# Mutating a nanobody against a DAGKc domain-containing protein

Our target is a DAGKc domain-containing protein from Mesangiospermae: MEQQPISSQVKINKTQTTLTLTTTDGKLRWNDGSRERCITIEREVLGFGIEEKEGFLVRVKALVEKESGSCIIRGGGIDKGGGKGIRKREDFLFQFFDEDSFKIFCQKFREFLDSLDRPKRLLVIVNPFGGKRIALKIYNDEVKPLLDAADIEYTMQETQYQLHAKEIVRSLDLSRYDGVVCVSGDGILVEVVNGLLERKDWDTAIKMPLGIVLAGLLLY

Our starting nanobody, numbered sequentially rather than by an antibody scheme: QVQLQESGGGLVQAGGSLRLSCAASGSTGFITIKGWYRQAPGKLRELVAAISLSGSTFYADSVKGRFTISRDNAKNTVYLQMNSLKAEDTAVYYCNALRLRGWWVDFYWGQGTQVTVSS

Predicted starting complex, target first:
């Protein structure tokens, strides 16, 4: 992995600044006119896109932690448990001034994002009766927009009755998915685990990445 | 990472009782579900009982009314009280824990403890 930062002159919110990608610590840095901004790519960047009709414009799609607006390292330590559950969806629009800087940045940024080995194909199982019938609202308002912003391929399936999630995963073709996400409640997660364990290939199946979305919890 | 250690298995006569314990050590923050599974010879592993962080409990139909899952959060320990034991309860019992890491769940098993019910 290259350790040299990649810096380019860009314009964001009418401010000309240097945008720096540092692959050694996985950070994206710039100055917003008053202070240095810093976002941790692994935790805060969902993806990026190119706005072709507006020149060399990059849209970075982020889910920013409330306390992560600056590159401050507290006493050289790592802040454990911070930021989870308090995040906001934010786009950063960076206008590059020349094509070569734009192409280099996009290539290196894409290479770094790909190196994170993120799940690309998800099954989302929703119990519409769970959580006083708010699970579909959670899916539609929070989960689906996040998956769409991250360009994750997903299939959503609603459960129809108790233990249906167990049946779904018991017969699931696991080779088609990189993970299974449950919305919402502990009960559906228990059903999924039990279904995986009832498979003949259970020792491989339980390695399937599993996720859960609980009411009021924002995820990366 | 989380390490799970079961204890309390053994040989017991039908109608008797045993209490299994599972102590968790290591990076135990954010464990959301702890449970007990069992596997008899030639059979698949099956859920016996589980307890969530909120305290909700789940039981297999075959053990309802006879087994009780409980926990001691201060000791990071989960228990399975097994009463009115039957020969068909003979199995290796495994402790299991699910730990949240963002959206994702890490999955941990103990080494297992043998329960043998003689008639």
């Amino acid at each position: 992995m290259e350790q040299q930062p990649i810096s380019s002159q860009v314009k964001i919110n009418k401010t000309q600044t240097t945008l720096t990608l540092t692959t050694t610590d996985g950070k994206l840095r710039w100055n917003d006119g008053s202070r240095e901004r810093c976002i941790t790519i692994e935790r805060e960047v969902l993806g990026f896109g190119i706005e072709e009709k507006e020149g060399f414009l990059v849209r970075v799609k982020a889910l920013v932690e409330k306390e992560s607006g600056s590159c401050i390292i507290r006493g050289g330590g790592i802040d454990k448990g911070g930021g989870k559950g308090i995040r906001k969806r934010e786009d950063f629009l960076f206008q590059f001034f020349d094509e070569d800087s734009f192409k280099i940045f996009c290539q290196k940024f894409r290479e770094f994002l790909d190196s994170l080995d993120r799940p690309k194909r998800l099954l989302v199982i929703v119990n519409p009766f769970g959580g006083k019938r708010i699970a579909l609202k959670i899916y539609n308002d929070e989960v689906k927009p996040l998956l769409d912003a991250a360009d994750i391929e997903y299939t959503m399936q609603e459960t129809q009755y108790q233990l249906h999630a167990k049946e779904i995963v018991r017969s699931l073709d696991l080779s088609r998915y990189d993970g299974v996400v449950c919305v919402s409640g502990d009960g559906i997660l228990v059903e999924v685990v039990n279904g995986l364990l009832e498979r003949k290939d259970w020792d491989t199946a339980i390695k399937m990445p599993l996720g859960i979305v609980l009411a009021g919890l924002l995820l990366y | 990472q989380v390490q799970l250690q079961e204890s309390g298995g053994g040989l017991v006569q039908a109608g008797g009782s045993l209490r299994l314990s599972c102590a968790a050590s290591g990076s135990t923050g954010f464990i959301t579900i702890k449970g007990w599974y069992r596997q008899a010879p030639g059979k698949l592993r099956e859920l016996v009982a589980a307890i969530s962080l909120s305290g909700s409990t789940f039981y297999a139909d075959s053990v309802k009314g006879r087994f009780t899952i409980s926990r001691d959060n201060a000791k990071n320990t989960v228990y399975l009280q097994m009463n009115s034991l039957k020969a068909e309860d003979t199995a290796v019992y495994y402790c299991n824990a699910l730990r949240l890491r963002g959206w994702w769940v890490d999955f941990y098993w103990g080494q297992g403890t043998q329960v043998t019910v003689s008639s």

Every structure and outcome here is computed rather than measured, and real binding may differ.

## The binder's CDR2 and CDR3 loops

We begin with S52K+L98S, whose predicted effect on binding is negative. CDR2 gains a positive charge and CDR3 loses a hydrophobic side chain. Neither design has a reliable pose on the target, so contacts cannot tell us why. The starting design remains the parent, our best so far.

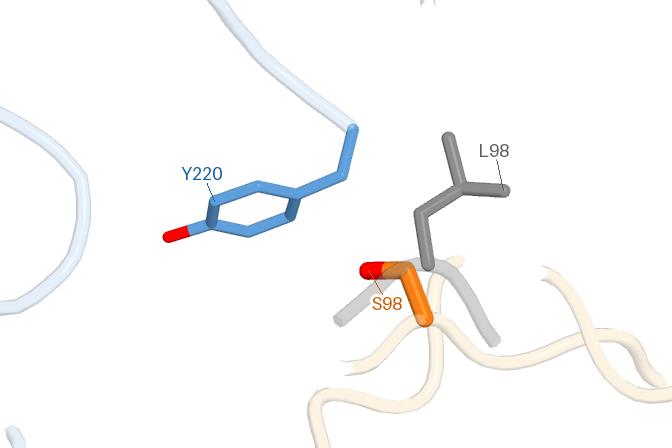
L98S near target Y220, with the old binder overlaid on the new pose, the old side chain gray, the new one orange and the target blue. The close-ups each come from a single predicted structure, whose polar contacts are dashed; the description keeps to bonds found in a majority of the models.

Step 2, S52K+W103M, is predicted to make the nanobody bind worse. The same lysine now comes with a flexible methionine in place of a CDR3 tryptophan. Again we have no trustworthy pose to interpret, and the parent stays.

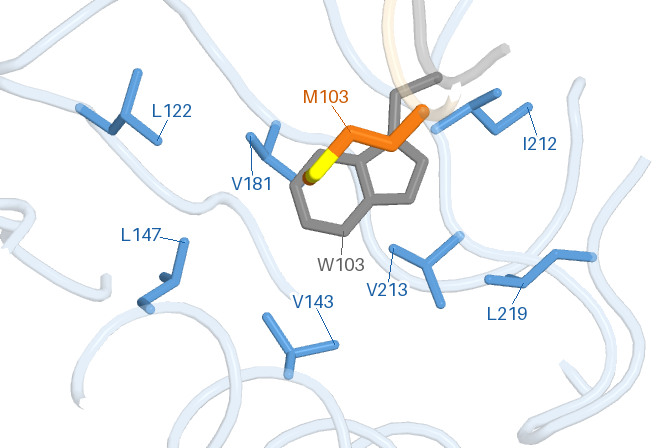
W103M among target residues including V143, L147, I212 and V213.

The thing to know about step 3, S56R+F107V, is that it strengthens the modelled interaction. We now have a credible pose, yet R56 in CDR2 only grazes target D186 and G187, and V107 in CDR3 makes no consistent contact. That hardly explains the gain, and we cannot credit either mutation alone. Both go into the new parent.

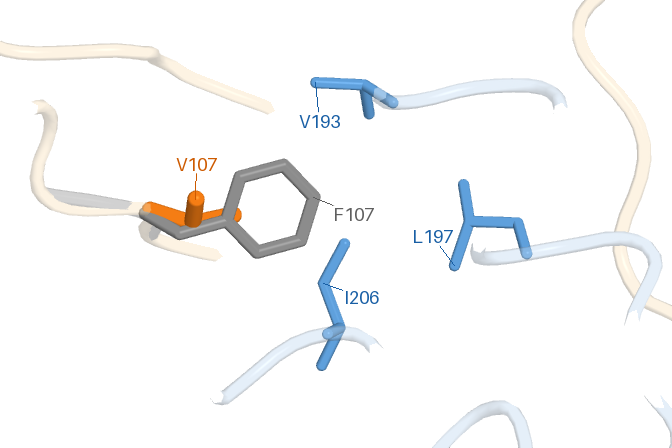
F107V with target V193, L197 and I206.

## The middle of CDR3, and CDR1

As far as predicted binding goes, step 4, W103N, is severely detrimental. In the parent, W103 lies against target L146, L147, V213, L219 and Y220. Its backbone hydrogen-bonds to those of I212 and L219, and its side chain also bonds to the L219 backbone. With asparagine, the pose becomes uncertain. Presumably a small polar group cannot cover this greasy surface as an indole ring does. We keep W103.

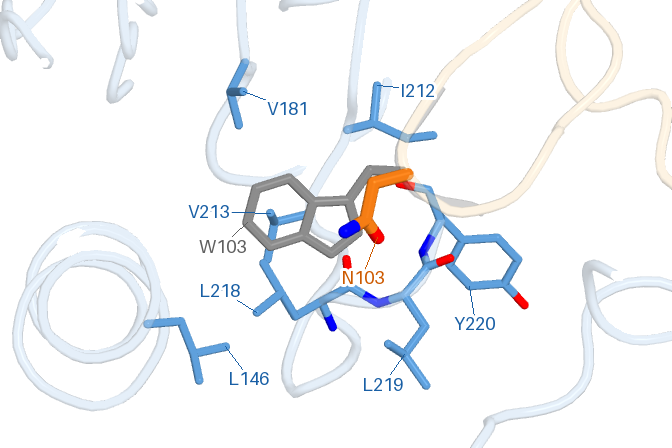
W103N with target residues including L146, I212, V213, L219 and Y220.

In step 5, the computed affinity of F30G+W103I falls far below the parent's. F30, in CDR1, rests on target I78 in the parent, while the variant has no dependable placement. Isoleucine is hydrophobic, so greasiness alone may not suffice at binder position 103, although F30G clouds that inference. We keep neither.

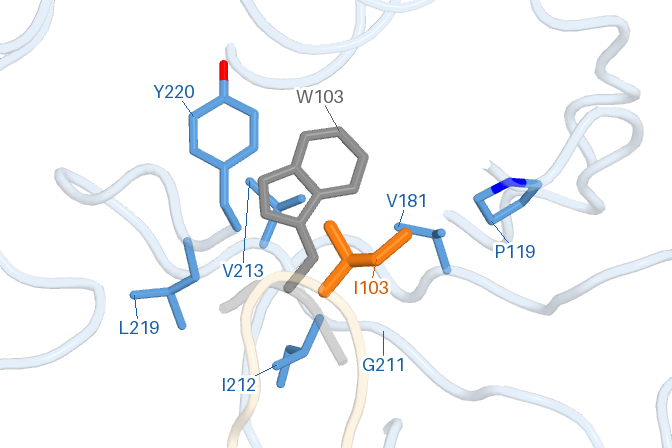
W103I overlaid on the parent's pose, near target I212, V213, L219 and Y220.

For step 6, F30V+G102L+W104L, the predicted outcome is a large loss of affinity. In the parent, F30 meets target I78, G102 skims L219 and Y220, and W104 spreads across P119, P209, L210 and G211. No convincing pose survives. Shrinking W104 may cost packing, and replacing glycine may restrict the loop, but we cannot separate the three mutations. The parent stands.

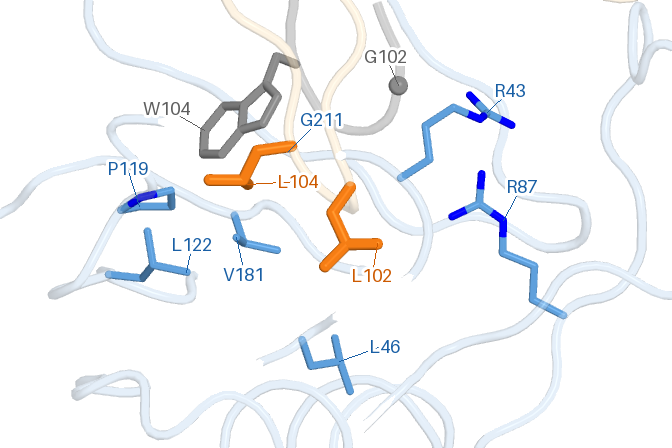
W104L and G102L with target residues including R87, P119, L122 and G211.

Step 7 is F30G alone, and its expected effect on binding is negative. The ring that meets target I78 is gone and the pose turns uncertain, so that contact may help this particular parent, which we retain. Notice that the loss is smaller than in step 5, suggesting that W103I does harm of its own.

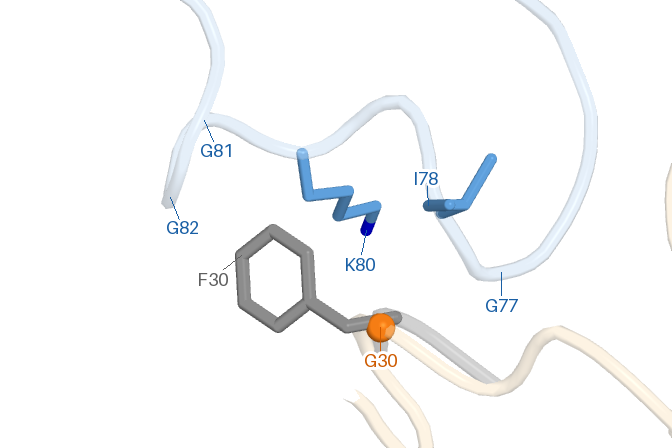
F30G overlaid on the parent's pose, beside target G77, I78 and K80.

## Along CDR3 and its neighbouring loops

Step 8, L100A, leaves predicted binding about the same. Trimming this CDR3 leucine removes its contact with target I78, while binder V105 picks up packing against target I212. Perhaps the two offset each other, or perhaps the leucine contributes little. We stay with the parent.

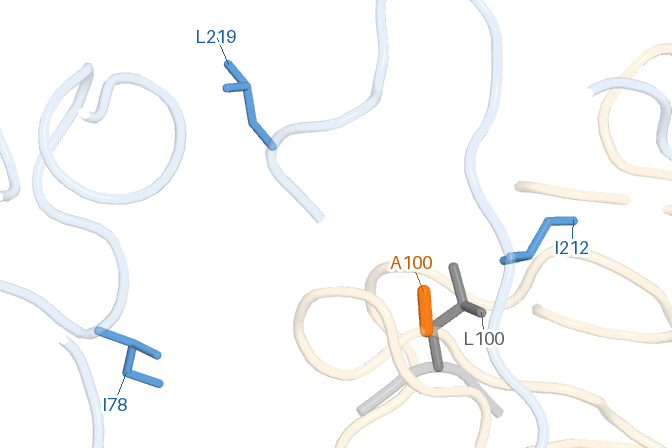
L100A with target I78, I212 and L219.

What matters about step 9, L98M, is that it strengthens the predicted interaction. Leucine and methionine both sit against L189 and V193 on a target helix, so the partners alone do not explain it. Methionine is unbranched and more flexible, and may settle more comfortably on that hydrophobic face. M98 joins the parent.

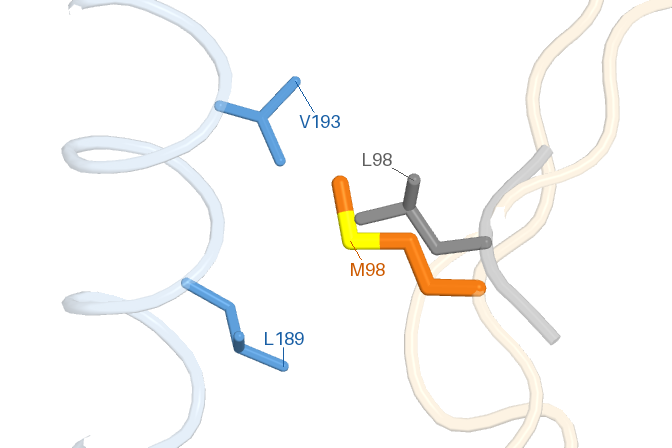
L98M beside target L189 and V193.

For modelled binding, step 10, V105E, is strongly detrimental. Binder V105 nestles against target L189, L210, G211 and I212, with a backbone hydrogen bond to the backbone of L210. The glutamate variant cannot be placed with confidence. Burying a carboxylate among nonpolar groups is costly, which probably disrupts the backbone pairing too. Valine stays.

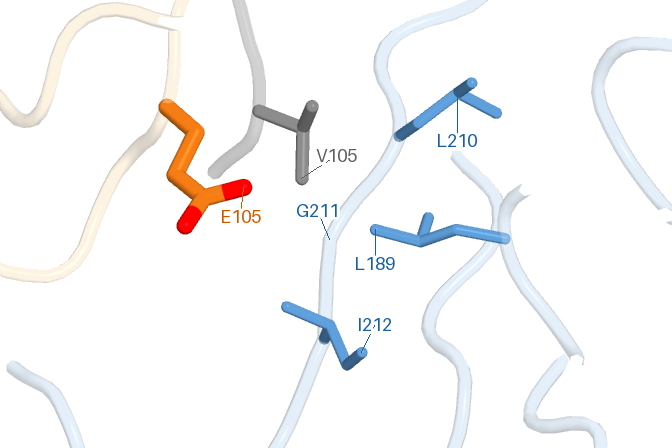
V105E overlaid on the parent's pose, with target L189, L210, G211 and I212.

In silico, step 11, F30G+M98F+W103I, shows a steep decline in affinity from the parent. By now F30 has no lasting contact, but M98 covers target L189 and V193, and W103 meets L146, L147, V213 and L219 while pairing with the I212 backbone. The variant alters both packing sites and has no reliable pose. We cannot judge M98F separately, and we discard all three.

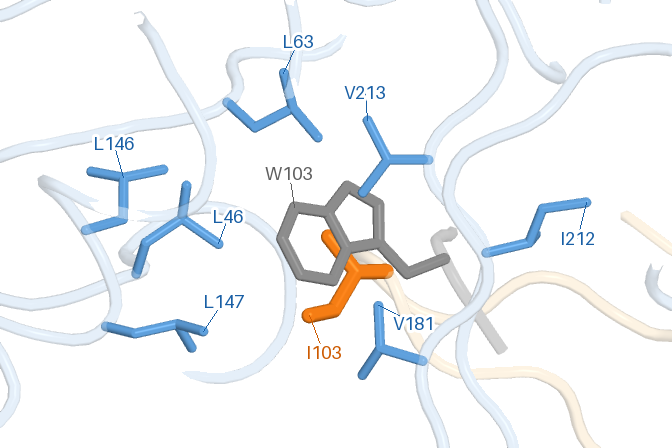
W103I with target residues including L146, L147, I212 and V213.

For step 12, F30G+W103I on the current parent, the prediction is a large loss of affinity. The pose is uncertain even with M98 intact, so a large loss does not require M98F. Since F30 holds no steady contact here, losing the tryptophan's broad packing is the likelier cause. The parent is unchanged.

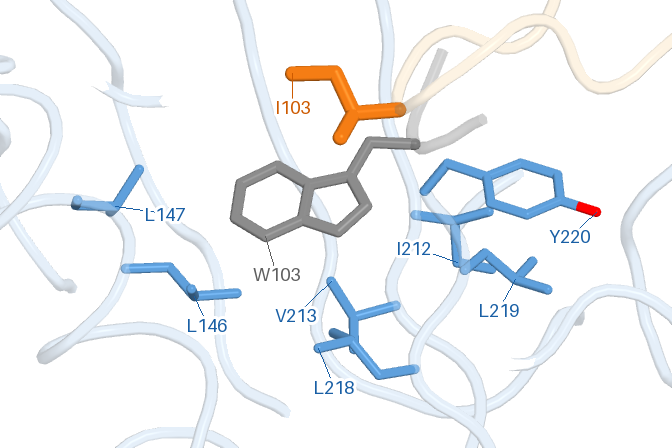
W103I overlaid on the parent's pose, near target L146, L147, V213 and L219.

## The wider binding face

Step 13 is F58V+G102F+V105L, and its predicted effect is strongly negative. In the parent, CDR2's F58 lies on target G187 and V190, G102 brushes L219 and Y220, and V105 sits by L189 and L210 through I212. The variant has no clear pose. Leucine may be the wrong shape at 105, or phenylalanine too bulky at 102, but F58V could also contribute. None is kept.

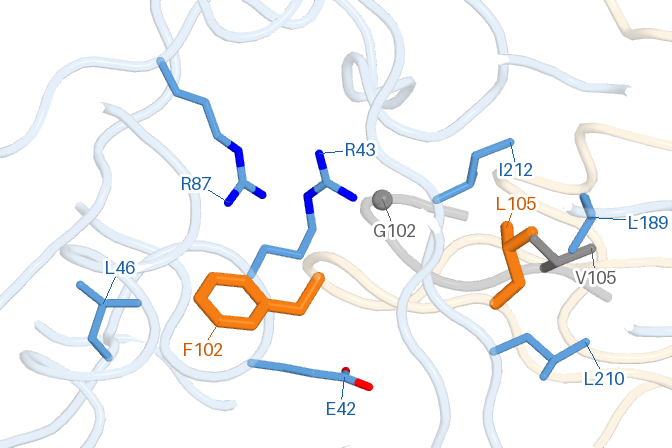
V105L and G102F with target residues including R87, L189, L210 and I212.

Step 14, A50Y+V107L, is expected to make the nanobody bind better. In CDR2, A50 scarcely reaches target V190, whereas tyrosine packs against it. Likewise, V107 has no stable partner, whereas leucine reaches target V193 and I206. Both larger side chains plausibly fill spare room over hydrophobic helical surface, though neither is tested alone.

The surroundings shift too. Binder Y37 trades packing on target V193 for a hydrogen bond to N194, binder R56 gains a salt bridge to D186, and binder F58 leaves G187 and V190. We carry both mutations forward.

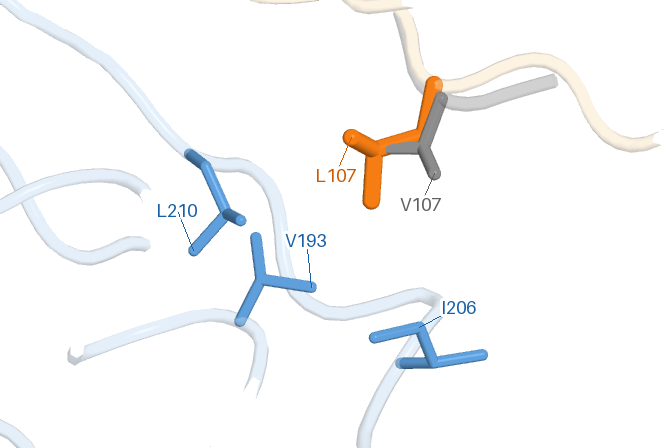
V107L with target V193, I206 and L210.

The thing to know about step 15, F30G+T32I+G102D, is that it strengthens the computed interaction. Binder position 30 gives up a contact, now with target K84, and position 32 loses its faint touch on D186. D102 only just reaches target R87 and I212, where glycine has no steady contact.

Those local changes explain little, so look at target D186. It loses its salt bridge to binder R56 but gains one to K34, plus packing and a backbone hydrogen bond from L53. Binder I33 meanwhile leaves target D186 and V190. This rearrangement may underlie the gain, though no single mutation can claim it. We keep all three.

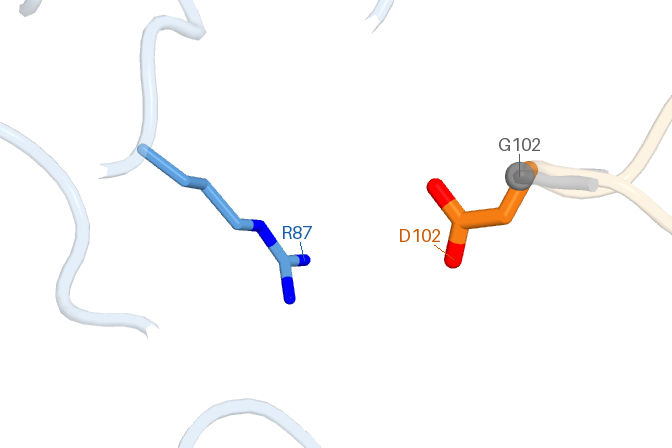
G102D beside target R87.

## The whole interface

Our best design is the one from step 15: QVQLQESGGGLVQAGGSLRLSCAASGSTGGIIIKGWYRQAPGKLRELVAYISLSGRTFYADSVKGRFTISRDNAKNTVYLQMNSLKAEDTAVYYCNAMRLRDWWVDLYWGQGTQVTVSS

It carries F30G+T32I+A50Y+S56R+L98M+G102D+F107L and is predicted to bind far better than the start, with moderate confidence in the interface.

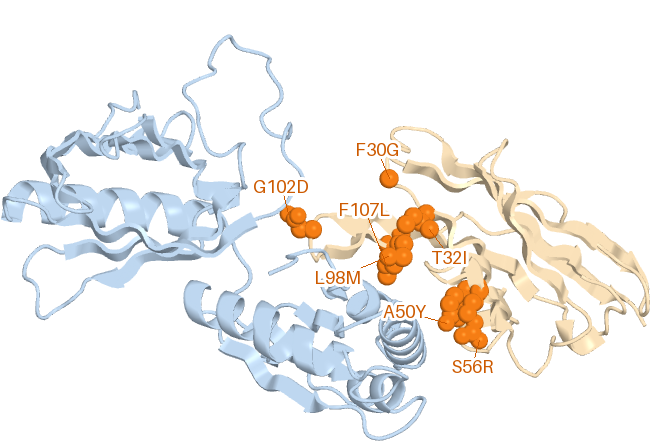
The final complex, with the target pale blue, the binder pale orange and side chains that differ from the start as orange spheres.

So what does this target want? The predictions favor a hydrophobic CDR3 that pairs its backbone with the target strand at L210 and I212. They favor tryptophan at 103, against target V143, L146, L147 and V213, and a compact valine at 105. Between them, W104 covers a broad patch including target P119, L122, V181 and P209, though it is never mutated alone.

Along the target's helices, they favor nonpolar side chains with enough reach: methionine at 98 on L189 and, as a pair, tyrosine at 50 on V190 and leucine at 107 on I206. Framework W109 adds packing on target V193 and L197. Polar target residues get matching partners, with binder K34 and L53 at D186 and binder Y37 at N194.

The predictions argue against shrinking W103 or putting a negative charge at 105. Bulky hydrophobic residues at 102 are suspect, but appear only in combinations. And F30G is unfavorable alone in one parent yet part of a favorable set in another, so judge such a mutation in the design that will carry it.